# Designing a minibinder against a PadR family regulator

The target was a PadR family transcriptional regulator from Myxococcota, or possibly one domain of it.

Target sequence: MQDDLHKEASAWRSQLRKGTLELAVLLLLRRGRRYGLEIVDVLNEAGLGISEGSIYPLLSRLKAEKKVTTEWVQAEAGHAHKYYELTDHGRQTCSLLLEAWRDYVAAFDRLAGKKG

Starting binder sequence: GRREVRREFLKLVQIWQRILRKNGVKAPEEDAKLEESAKRILKAKSPGEAERIVLEGIDAMLEVIIENGVLDEDSPDIQELAEQIDATFAATRA

Predicted complex (target, then binder):
């Protein structure tokens, strides 16, 4: 009974993550280039519950859509990081998606009775 | 270790191969490169080198999937691929 409600909420949060993950990644990259593990760590610290298995398919799609570019950067001791950086198209996409998100949140706030 | 990383990477390649077969996609050159990558993992001189080989392989697998229009994040096969990506990276960081 209470376990069923938590499972339902978890499934709903999963759907929300799928629908908003691109915007989250674009917002992070707007602040500066990052490599994949960095993106995962920062988004998880923000509470989004994201894994490499979710991030890398998305990043690959963003590259194919020309919203990001990539560069391999050699780090110390043989480590290398693949950095992702927004293109101009990526920045425009980020701005449009963020505006749409803000409108969506405002509409839900009105439905919930939030006072202005 | 490197043996565990290779095992998890090969599981990932097998899932990818199944996805390609189910969708009628043939990538014999990339198949061969991924098998060679598995051998290179055993010879990696550091955990960082093994992780780079894994990431290069994942990039290649995903490029083929995307170029052929078969990436559907809701499909069970893509979900299984994502889970194995996680397992393979976990092995590189053990």
């Amino acid at each position: 009974m209470q376990d069923d409600l938590h499972k339902e909420a978890s499934a709903w949060r999963s759907q929300l993550r799928k629908g908003t993950l691109e915007l989250a990644v674009l917002l992070l990259l707007r602040r500066g280039r990052r490599y994949g593990l960095e993106i995962v760590d920062v988004l998880n610290e923000a509470g989004l519950g994201i894994s490499e298995g979710s991030i890398y398919p998305l990043l690959s799609r963003l590259k194919a859509e020309k919203k990001v570019t990539t560069e391999w950067v050699q780090a110390e001791a043989g480590h290398a990081h693949k950095y992702y950086e927004l293109t101009d198209h990526g920045r425009q996409t980020c701005s449009l998606l963020l505006e749409a998100w803000r409108d969506y949140v405002a509409a839900f706030d009105r439905l919930a009775g939030k006072k202005g | 270790g490197r043996r565990e990383v290779r095992r998890e990477f090969l599981k990932l390649v097998q899932i990818w191969q199944r996805i390609l077969r189910k969708n009628g996609v043939k990538a014999p050159e990339e198949d061969a490169k991924l098998e060679e990558s598995a051998k290179r993992i055993l010879k990696a001189k550091s955990p960082g080198e093994a992780e780079r080989i894994v990431l290069e392989g994942i990039d290649a697998m995903l490029e083929v999937i995307i170029e052929n229009g078969v990436l559907d994040e809701d499909s069970p096969d893509i979900q299984e691929l994502a889970e194995q990506i996680d397992a393979t990276f976990a092995a590189t960081r053990a």

Every structure and every effect on binding described here was predicted by computation, not measured.

## Helices 3 and 4 and the loop between them

Ile66Tyr + Ala82Leu on the binder: a probable impairment of binding relative to the start. In helix 3, Ile66 had rested on target Ser60, whereas the tyrosine reached target Arg61 and Ala64. In helix 4, Leu82 kept alanine's contact with target Gly53 and added target Pro57. However, binder Glu73 lost its salt bridge to target Arg61, and binder Ile85 left target Glu52. The extra bulk may have shifted the fit. The starting sequence remained the working design.

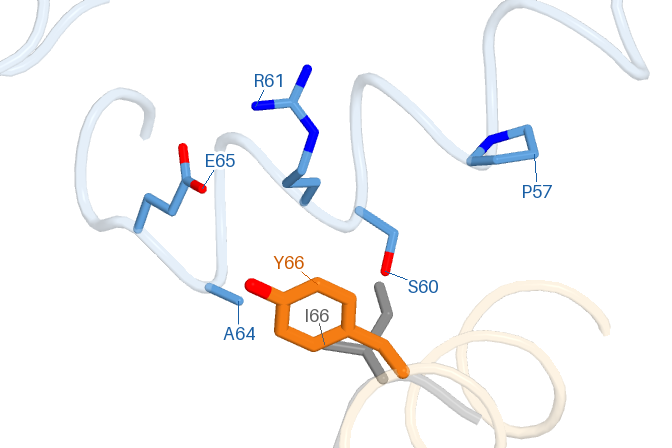
Ile66Tyr, with the old side chain in gray, the new one in orange, and target residues including Ser60, Arg61 and Ala64 in blue. Throughout, dashed lines are the polar contacts of just the one model drawn; the discussion ignores those that don't recur across predictions.

For Leu55Lys + Glu63Pro, the predicted result was a large loss of binding, and the binder could not be placed reliably. Both positions lay in helix 3, where Leu55 had nestled against target Tyr56 and Trp72 and Glu63 had only grazed the target. Lysine brought a charge to a hydrophobic contact, while proline, lacking a backbone amide hydrogen, could have disrupted the helix. Either might have been enough.

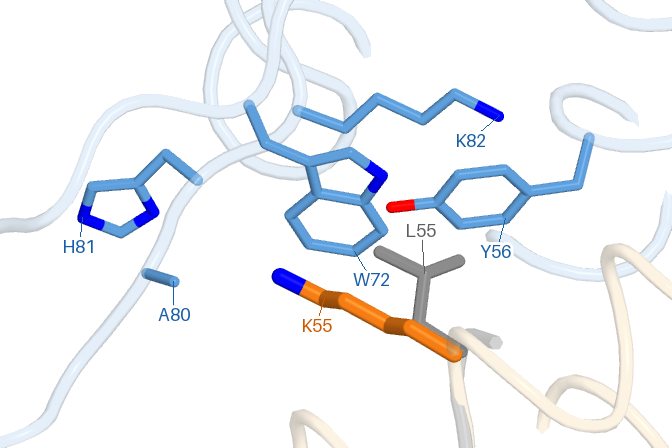
Leu55Lys, overlaid on the earlier design's pose, near target Tyr56, Trp72 and Lys82.

The bottom line on Leu62Glu + Asp86Asn was much poorer predicted binding, again without a dependable bound structure. Leu62 in helix 3 had covered target Tyr56, Pro57 and Ser60, where a carboxylate could be costly to bury. Asp86 in helix 4 had hydrogen-bonded to target Ser51 and the backbone of target Glu52 and Gly53. Asparagine kept the shape but gave up the charge and one acceptor oxygen, possibly weakening that network.

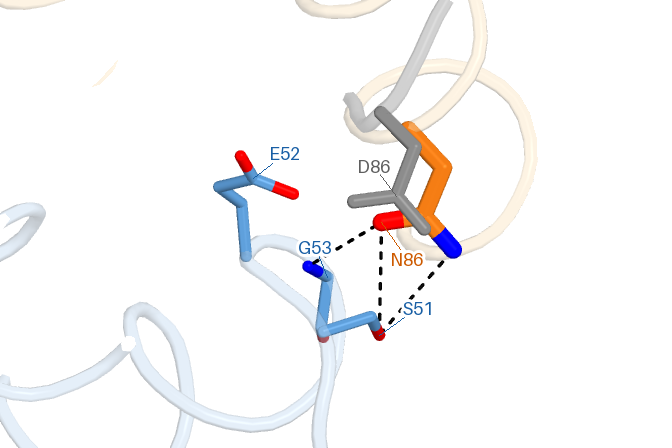
Asp86Asn beside target Ser51, Glu52 and Gly53.

Glu73Ile + Arg93Ile on the binder: a probable wash. Loop residue 73 traded its salt bridge with target Arg61 for nonpolar contacts with target Pro57 and Leu58. In helix 4, residue 93 lost both its contact with target Leu37 and its salt bridge to target Glu52, which binder Ile85 also ceased to touch. Gains and losses may have cancelled, or neither mattered much. The substitutions were not kept.

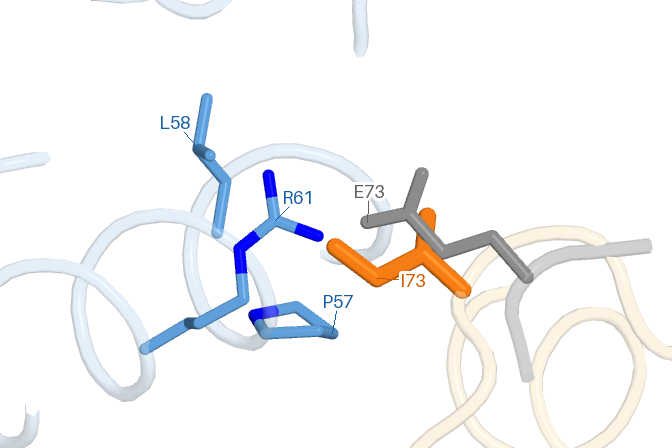
Glu73Ile with target Pro57, Leu58 and Arg61.

## Around target Tyr56 and Pro57

Leu55Phe + Phe89Tyr gave a loss in modelled binding relative to the working design. Phe55 still met target Trp72 but no longer target Tyr56, so an aromatic ring did not automatically fit aromatic neighbours better. Tyr89 in helix 4 retained phenylalanine's contacts with target Glu52 and Tyr56, and its hydroxyl found no new bond across the interface. The binder's Glu73 salt bridge and the contact of its Ile85 with target Glu52 also disappeared.

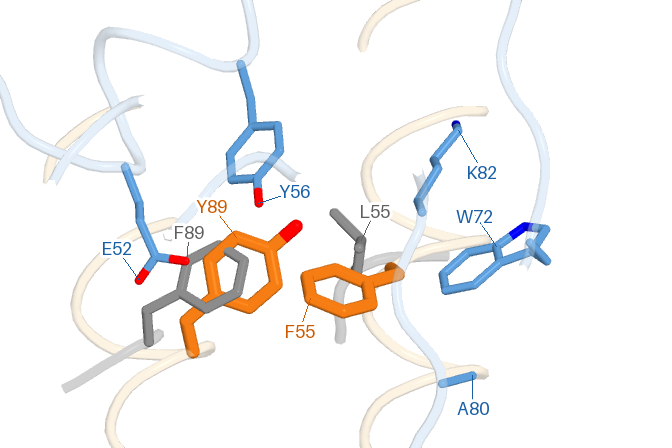
Leu55Phe + Phe89Tyr among target Glu52, Tyr56 and Trp72.

The verdict on Gly48Lys + Phe89Glu was much poorer predicted binding. Lys48 in helix 3 leaned on target His79, which glycine had scarcely reached. Glu89, however, lost target Tyr56 and placed a negative charge next to target Glu52, as did binder Glu51. Replacing a ring with an acid beside another acid plausibly cost more than the lysine could return.

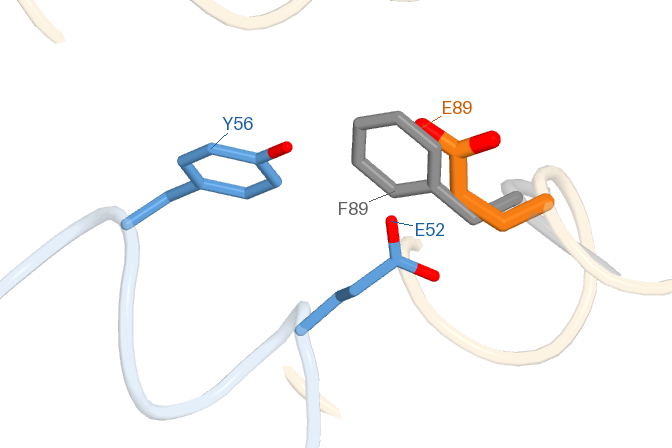
Phe89Glu next to target Glu52 and Tyr56.

Leu62Asn + Glu73Leu + Ala82Gly: a probable improvement in binding. Asn62 kept only target Pro57 of leucine's former partners, Leu73 gave up the salt bridge without finding a stable replacement, and Gly82 merely brushed target Gly53. Binder Ile85 lost its contact with target Glu52, but the negative charge of binder Asp86 was also no longer close to that acid. Reduced repulsion may have helped, although the contacts did not clearly explain the gain. All three substitutions entered the working design.

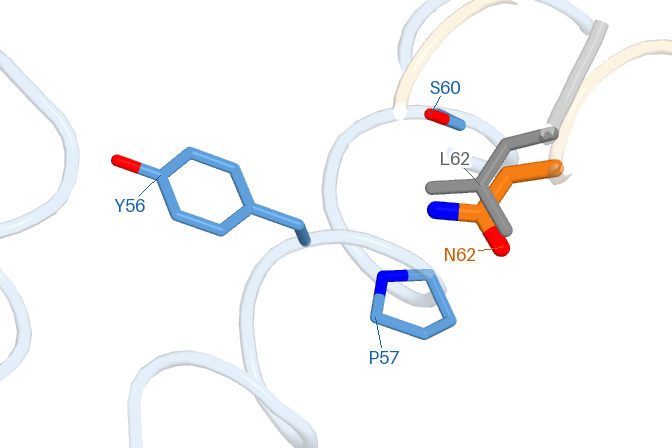
Leu62Asn facing target Tyr56, Pro57 and Ser60.

## Helix 3 near target Ser60 and Lys82

With Gly48Lys + Ile66Leu, computed binding fell far below that of the new working design, and no trustworthy placement emerged. Gly48 had hardly engaged target His79, while Ile66 had been lying against target Ser60 and Arg61. Leucine differed from isoleucine only in its branching, so shape may have mattered here. Yet Lys48 had now appeared in two much poorer designs and could equally have been responsible.

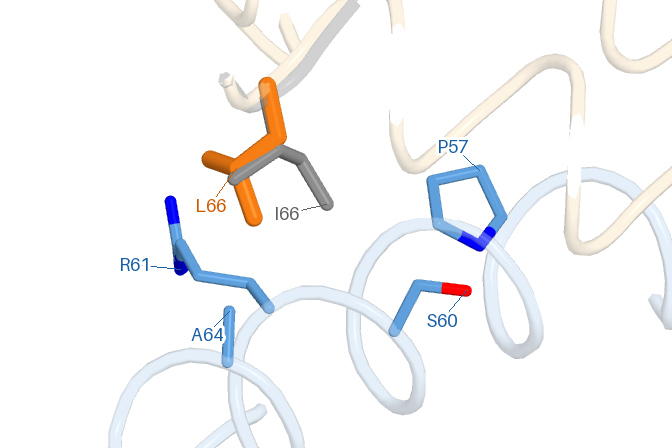
Ile66Leu, superimposed on the earlier design's pose, near target Ser60, Arg61 and Ala64.

The bottom line on Ile58Val + Asp59Ala, both in helix 3, was far weaker predicted binding. Val58 settled against target Tyr56, which isoleucine had only skimmed, and binder Leu71 gained a contact with target Arg61. Alanine, though, could not maintain Asp59's salt bridge to target Lys82, and binder Asp86 again approached the like charge of target Glu52. The added packing apparently failed to offset poorer charge pairing.

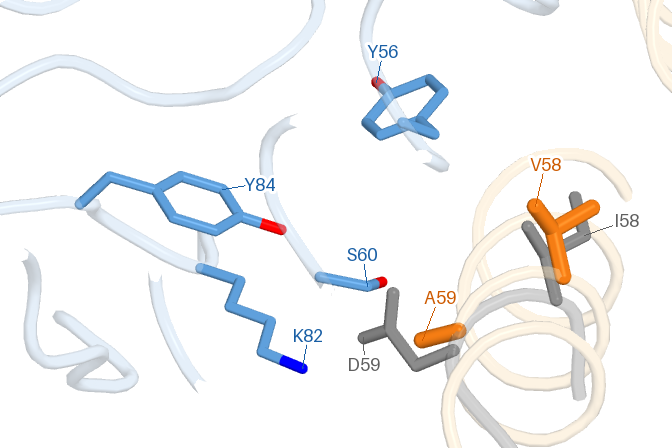
Ile58Val + Asp59Ala with target Tyr56, Ser60 and Lys82.

## Helix 4 near target Glu52

Ile66Asp + Phe89Asp + Arg93Met: a probable severe impairment, with no reliable model of the complex. Short, charged aspartates replaced two hydrophobic side chains, one that had touched target Ser60 and Arg61 and another that had touched target Glu52 and Tyr56. Methionine also removed Arg93's salt bridge to target Glu52. Helix 4 thus became more negative opposite an acidic residue, a likely mismatch.

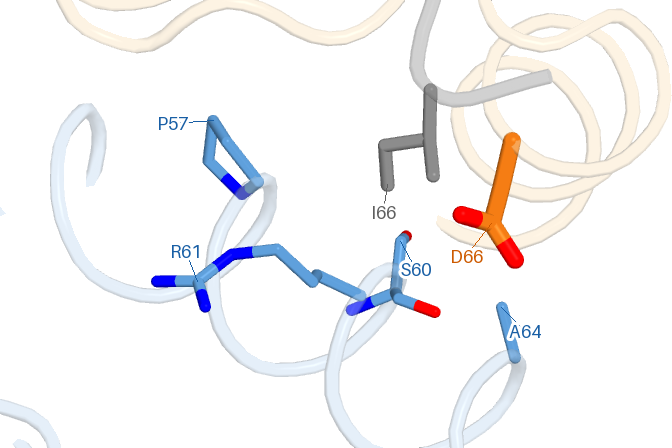
Ile66Asp alongside target Pro57, Ser60, Arg61 and Ala64.

For Phe89Lys + Arg93Tyr, the predicted result was another large loss, and the binder's position was uncertain. Lysine could in principle have paired with target Glu52, but it lacked the broad ring that Phe89 had presented to target Tyr56. Tyrosine could not reproduce Arg93's salt bridge. The pair still offered one ring and one positive charge, suggesting that their placement mattered.

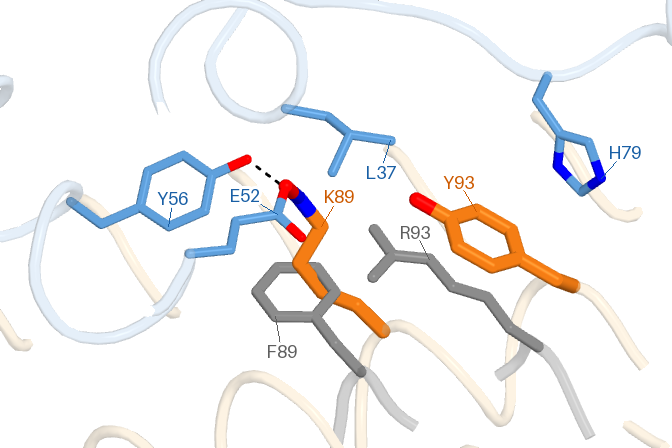
Phe89Lys + Arg93Tyr near target Leu37, Glu52 and Tyr56.

The verdict on Leu55Gln + Asp74Glu + Phe89Leu was poorer expected binding. Polar Gln55 stayed on target Trp72 but lost target Tyr56. In the loop, Asp74 had only a marginal contact with target Lys18, and glutamate held none consistently. Leu89 preserved contact with both target Glu52 and Tyr56. That retained hydrophobic packing may explain why this design suffered less than those with a charge at position 89.

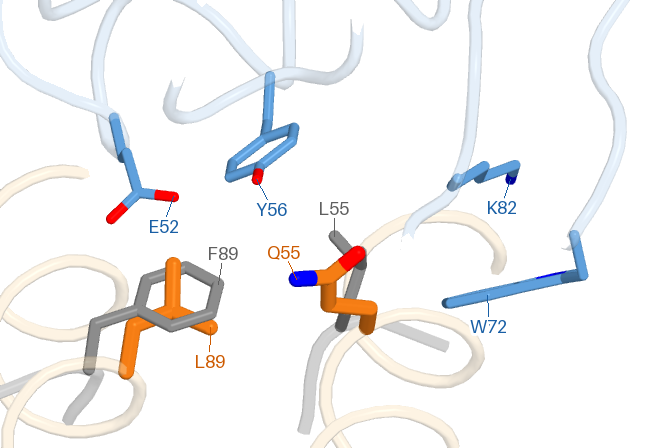
Leu55Gln + Phe89Leu with target Glu52, Tyr56 and Trp72.

Asp59Gly + Asp86Glu + Phe89Tyr: a probable large impairment, leaving no credible binding arrangement. Glycine removed the salt bridge to target Lys82 and may have loosened helix 3. Glu86 kept its charge, but an extra methylene could have spoiled the hydrogen bonds to target Ser51 and the adjoining backbone. Tyr89 added a hydroxyl to the ring that had faced target Glu52 and Tyr56. These effects could not be separated.

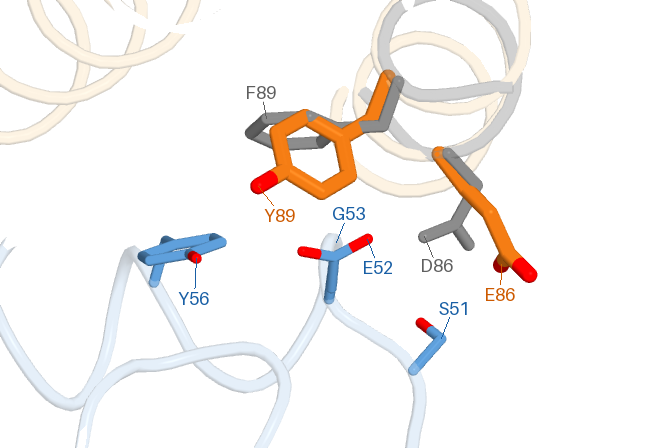
Asp86Glu + Phe89Tyr, placed on the earlier design's pose, beside target Ser51, Glu52, Gly53 and Tyr56.

## The aromatic patch of target Tyr56 and Trp72

Leu55Ala + Phe89Met produced a large loss in modelled binding against the working design. Ala55 still touched target Trp72, and Met89 still touched target Glu52, but both lost target Tyr56. Leucine and phenylalanine had engaged that ring from separate helices. Both replacements were nonpolar, so hydrophobicity without suitable size and shape seemed insufficient.

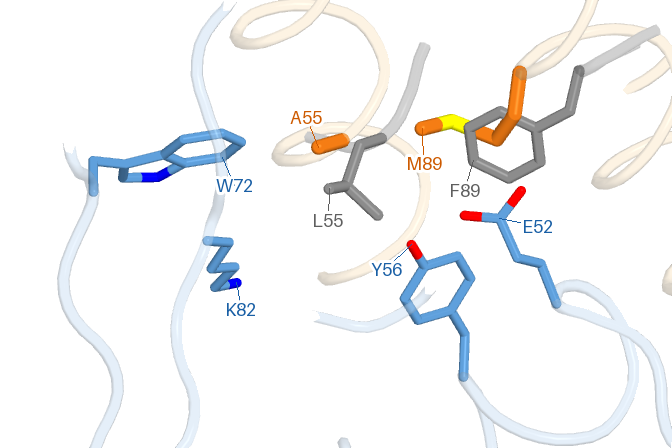
Leu55Ala + Phe89Met around target Glu52, Tyr56 and Trp72.

The bottom line on Leu55Phe + Ile58Ala + Ile66Tyr was much poorer computed binding. This time Phe55 kept both aromatic partners and added a backbone hydrogen bond to target Tyr56, against which Ala58 also settled. Tyr66 left target Ser60 and spanned target Arg61, Ala64 and Glu65. Meanwhile, binder Phe89 lost target Tyr56. The new contacts along helix 3 may have come at the expense of helix 4.

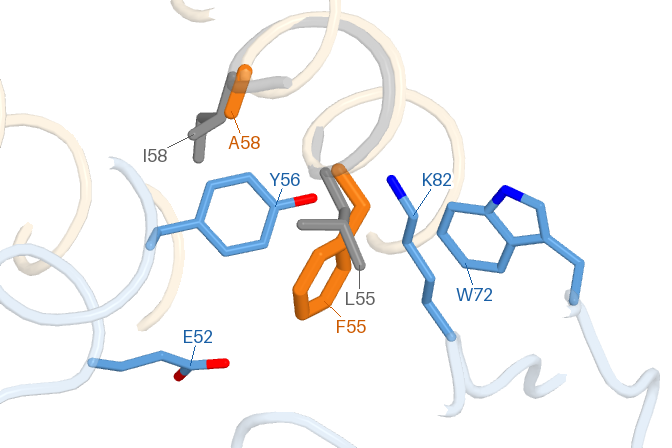
Leu55Phe + Ile58Ala near target Tyr56, Trp72 and Lys82.

Asp59His + Ile66Val + Arg93Asp: a probable major impairment. His59 lay against target Tyr56, Trp72 and Lys82, and Val66 added target Ala64 to isoleucine's partners. But the salt bridges to target Lys82 and Glu52 were both gone, with Asp93 making no lasting contact. Binder Arg52 also left target Trp72, and binder Asp86 drew near target Glu52. Extra packing again seemed a poor exchange for complementary charges.

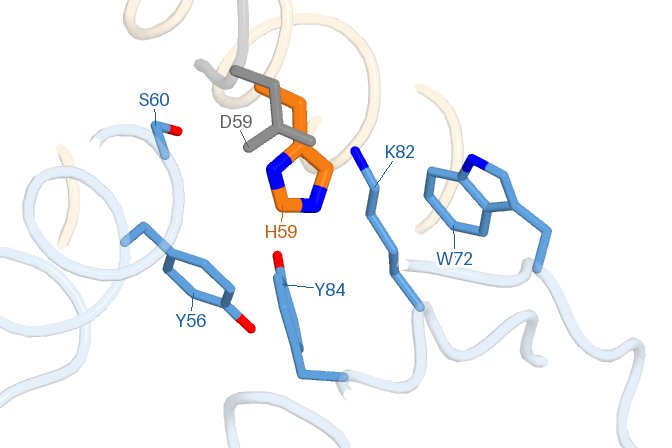
Asp59His among target Tyr56, Trp72 and Lys82.

For Leu55Met + Leu73Glu, the prediction was a large loss of binding. Methionine retained both target Tyr56 and Trp72. The restored Glu73 replaced a leucine with no regular partner, but only brushed target Arg61 and did not recover its original salt bridge. Binder Glu51 came close to target Glu52, a possible repulsion, but these modest changes did not account for so large a drop.

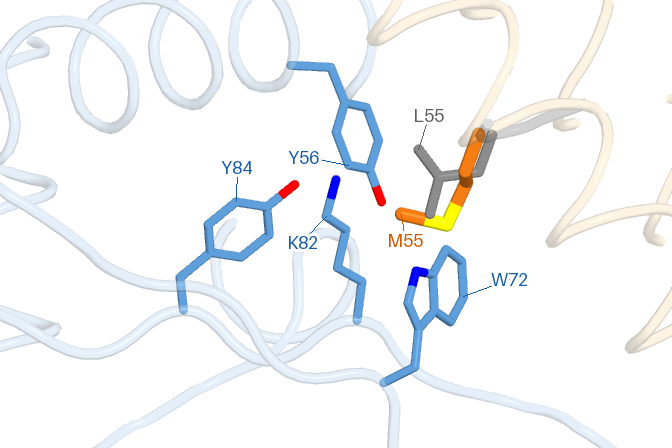
Leu55Met with target Tyr56, Trp72, Lys82 and Tyr84.

## Helices 2 and 3 behind the interface

The verdict on Asp31Glu + Ile65Leu was improved predicted binding. Neither position 31 in helix 2 nor position 65 in helix 3 consistently touched the target, before or after. Nevertheless, binder Asn62 gained target Ser60, and binder Ile66 gained target Ala64, hinting that an internal adjustment had seated helix 3 better. Binder Glu51 approached target Glu52 here too, so that proximity was evidently tolerable. Both substitutions were kept.

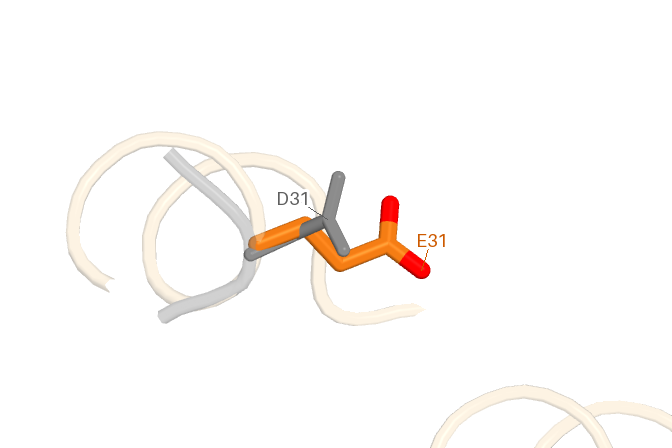
Asp31Glu, with no target residue near enough to be drawn.

## The whole interface

The best design overall carried Asp31Glu + Leu62Asn + Ile65Leu + Glu73Leu + Ala82Gly. It was predicted to bind far better than the start, and its interface was modelled with confidence. In that complex, binder Leu71 touched target Pro57, and binder Leu73 lay across target Pro57, Leu58 and Arg61.

Final binder sequence: GRREVRREFLKLVQIWQRILRKNGVKAPEEEAKLEESAKRILKAKSPGEAERIVLEGIDAMNEVLIENGVLDLDSPDIQELGEQIDATFAATRA

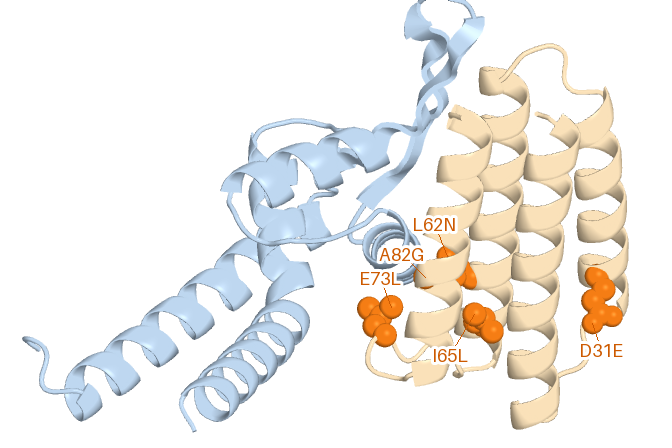
The whole final complex, with the target in pale blue, the binder in pale orange and side chains that differed from the start as orange spheres.

Because substitutions always came in groups, preferences at single positions remained inferences. The predictions favored well-fitted hydrophobic side chains around target Tyr56: binder Leu55, which also reached target Trp72, and binder Phe89, which also reached target Glu52. They likewise favored binder Ile66 over target Ser60, Arg61 and Ala64. Every design that replaced one of these three fared worse, even when the replacement was conservative.

Among polar contacts, the predictions favored short acidic side chains at binder positions 59 and 86, the first paired with target Lys82 and the second hydrogen-bonded to target Ser51 and the neighbouring backbone. Binder Arg93 complemented target Glu52, although one design lost it without apparent cost. There was more freedom at binder positions 62, 73 and 82, where asparagine, leucine and glycine did well together, and at positions 31 and 65 away from the contact surface.

The changes to avoid, by these predictions, were a charge at binder position 55 or 89, lost coverage of target Tyr56, and extra packing bought at the price of the salt bridge to target Lys82.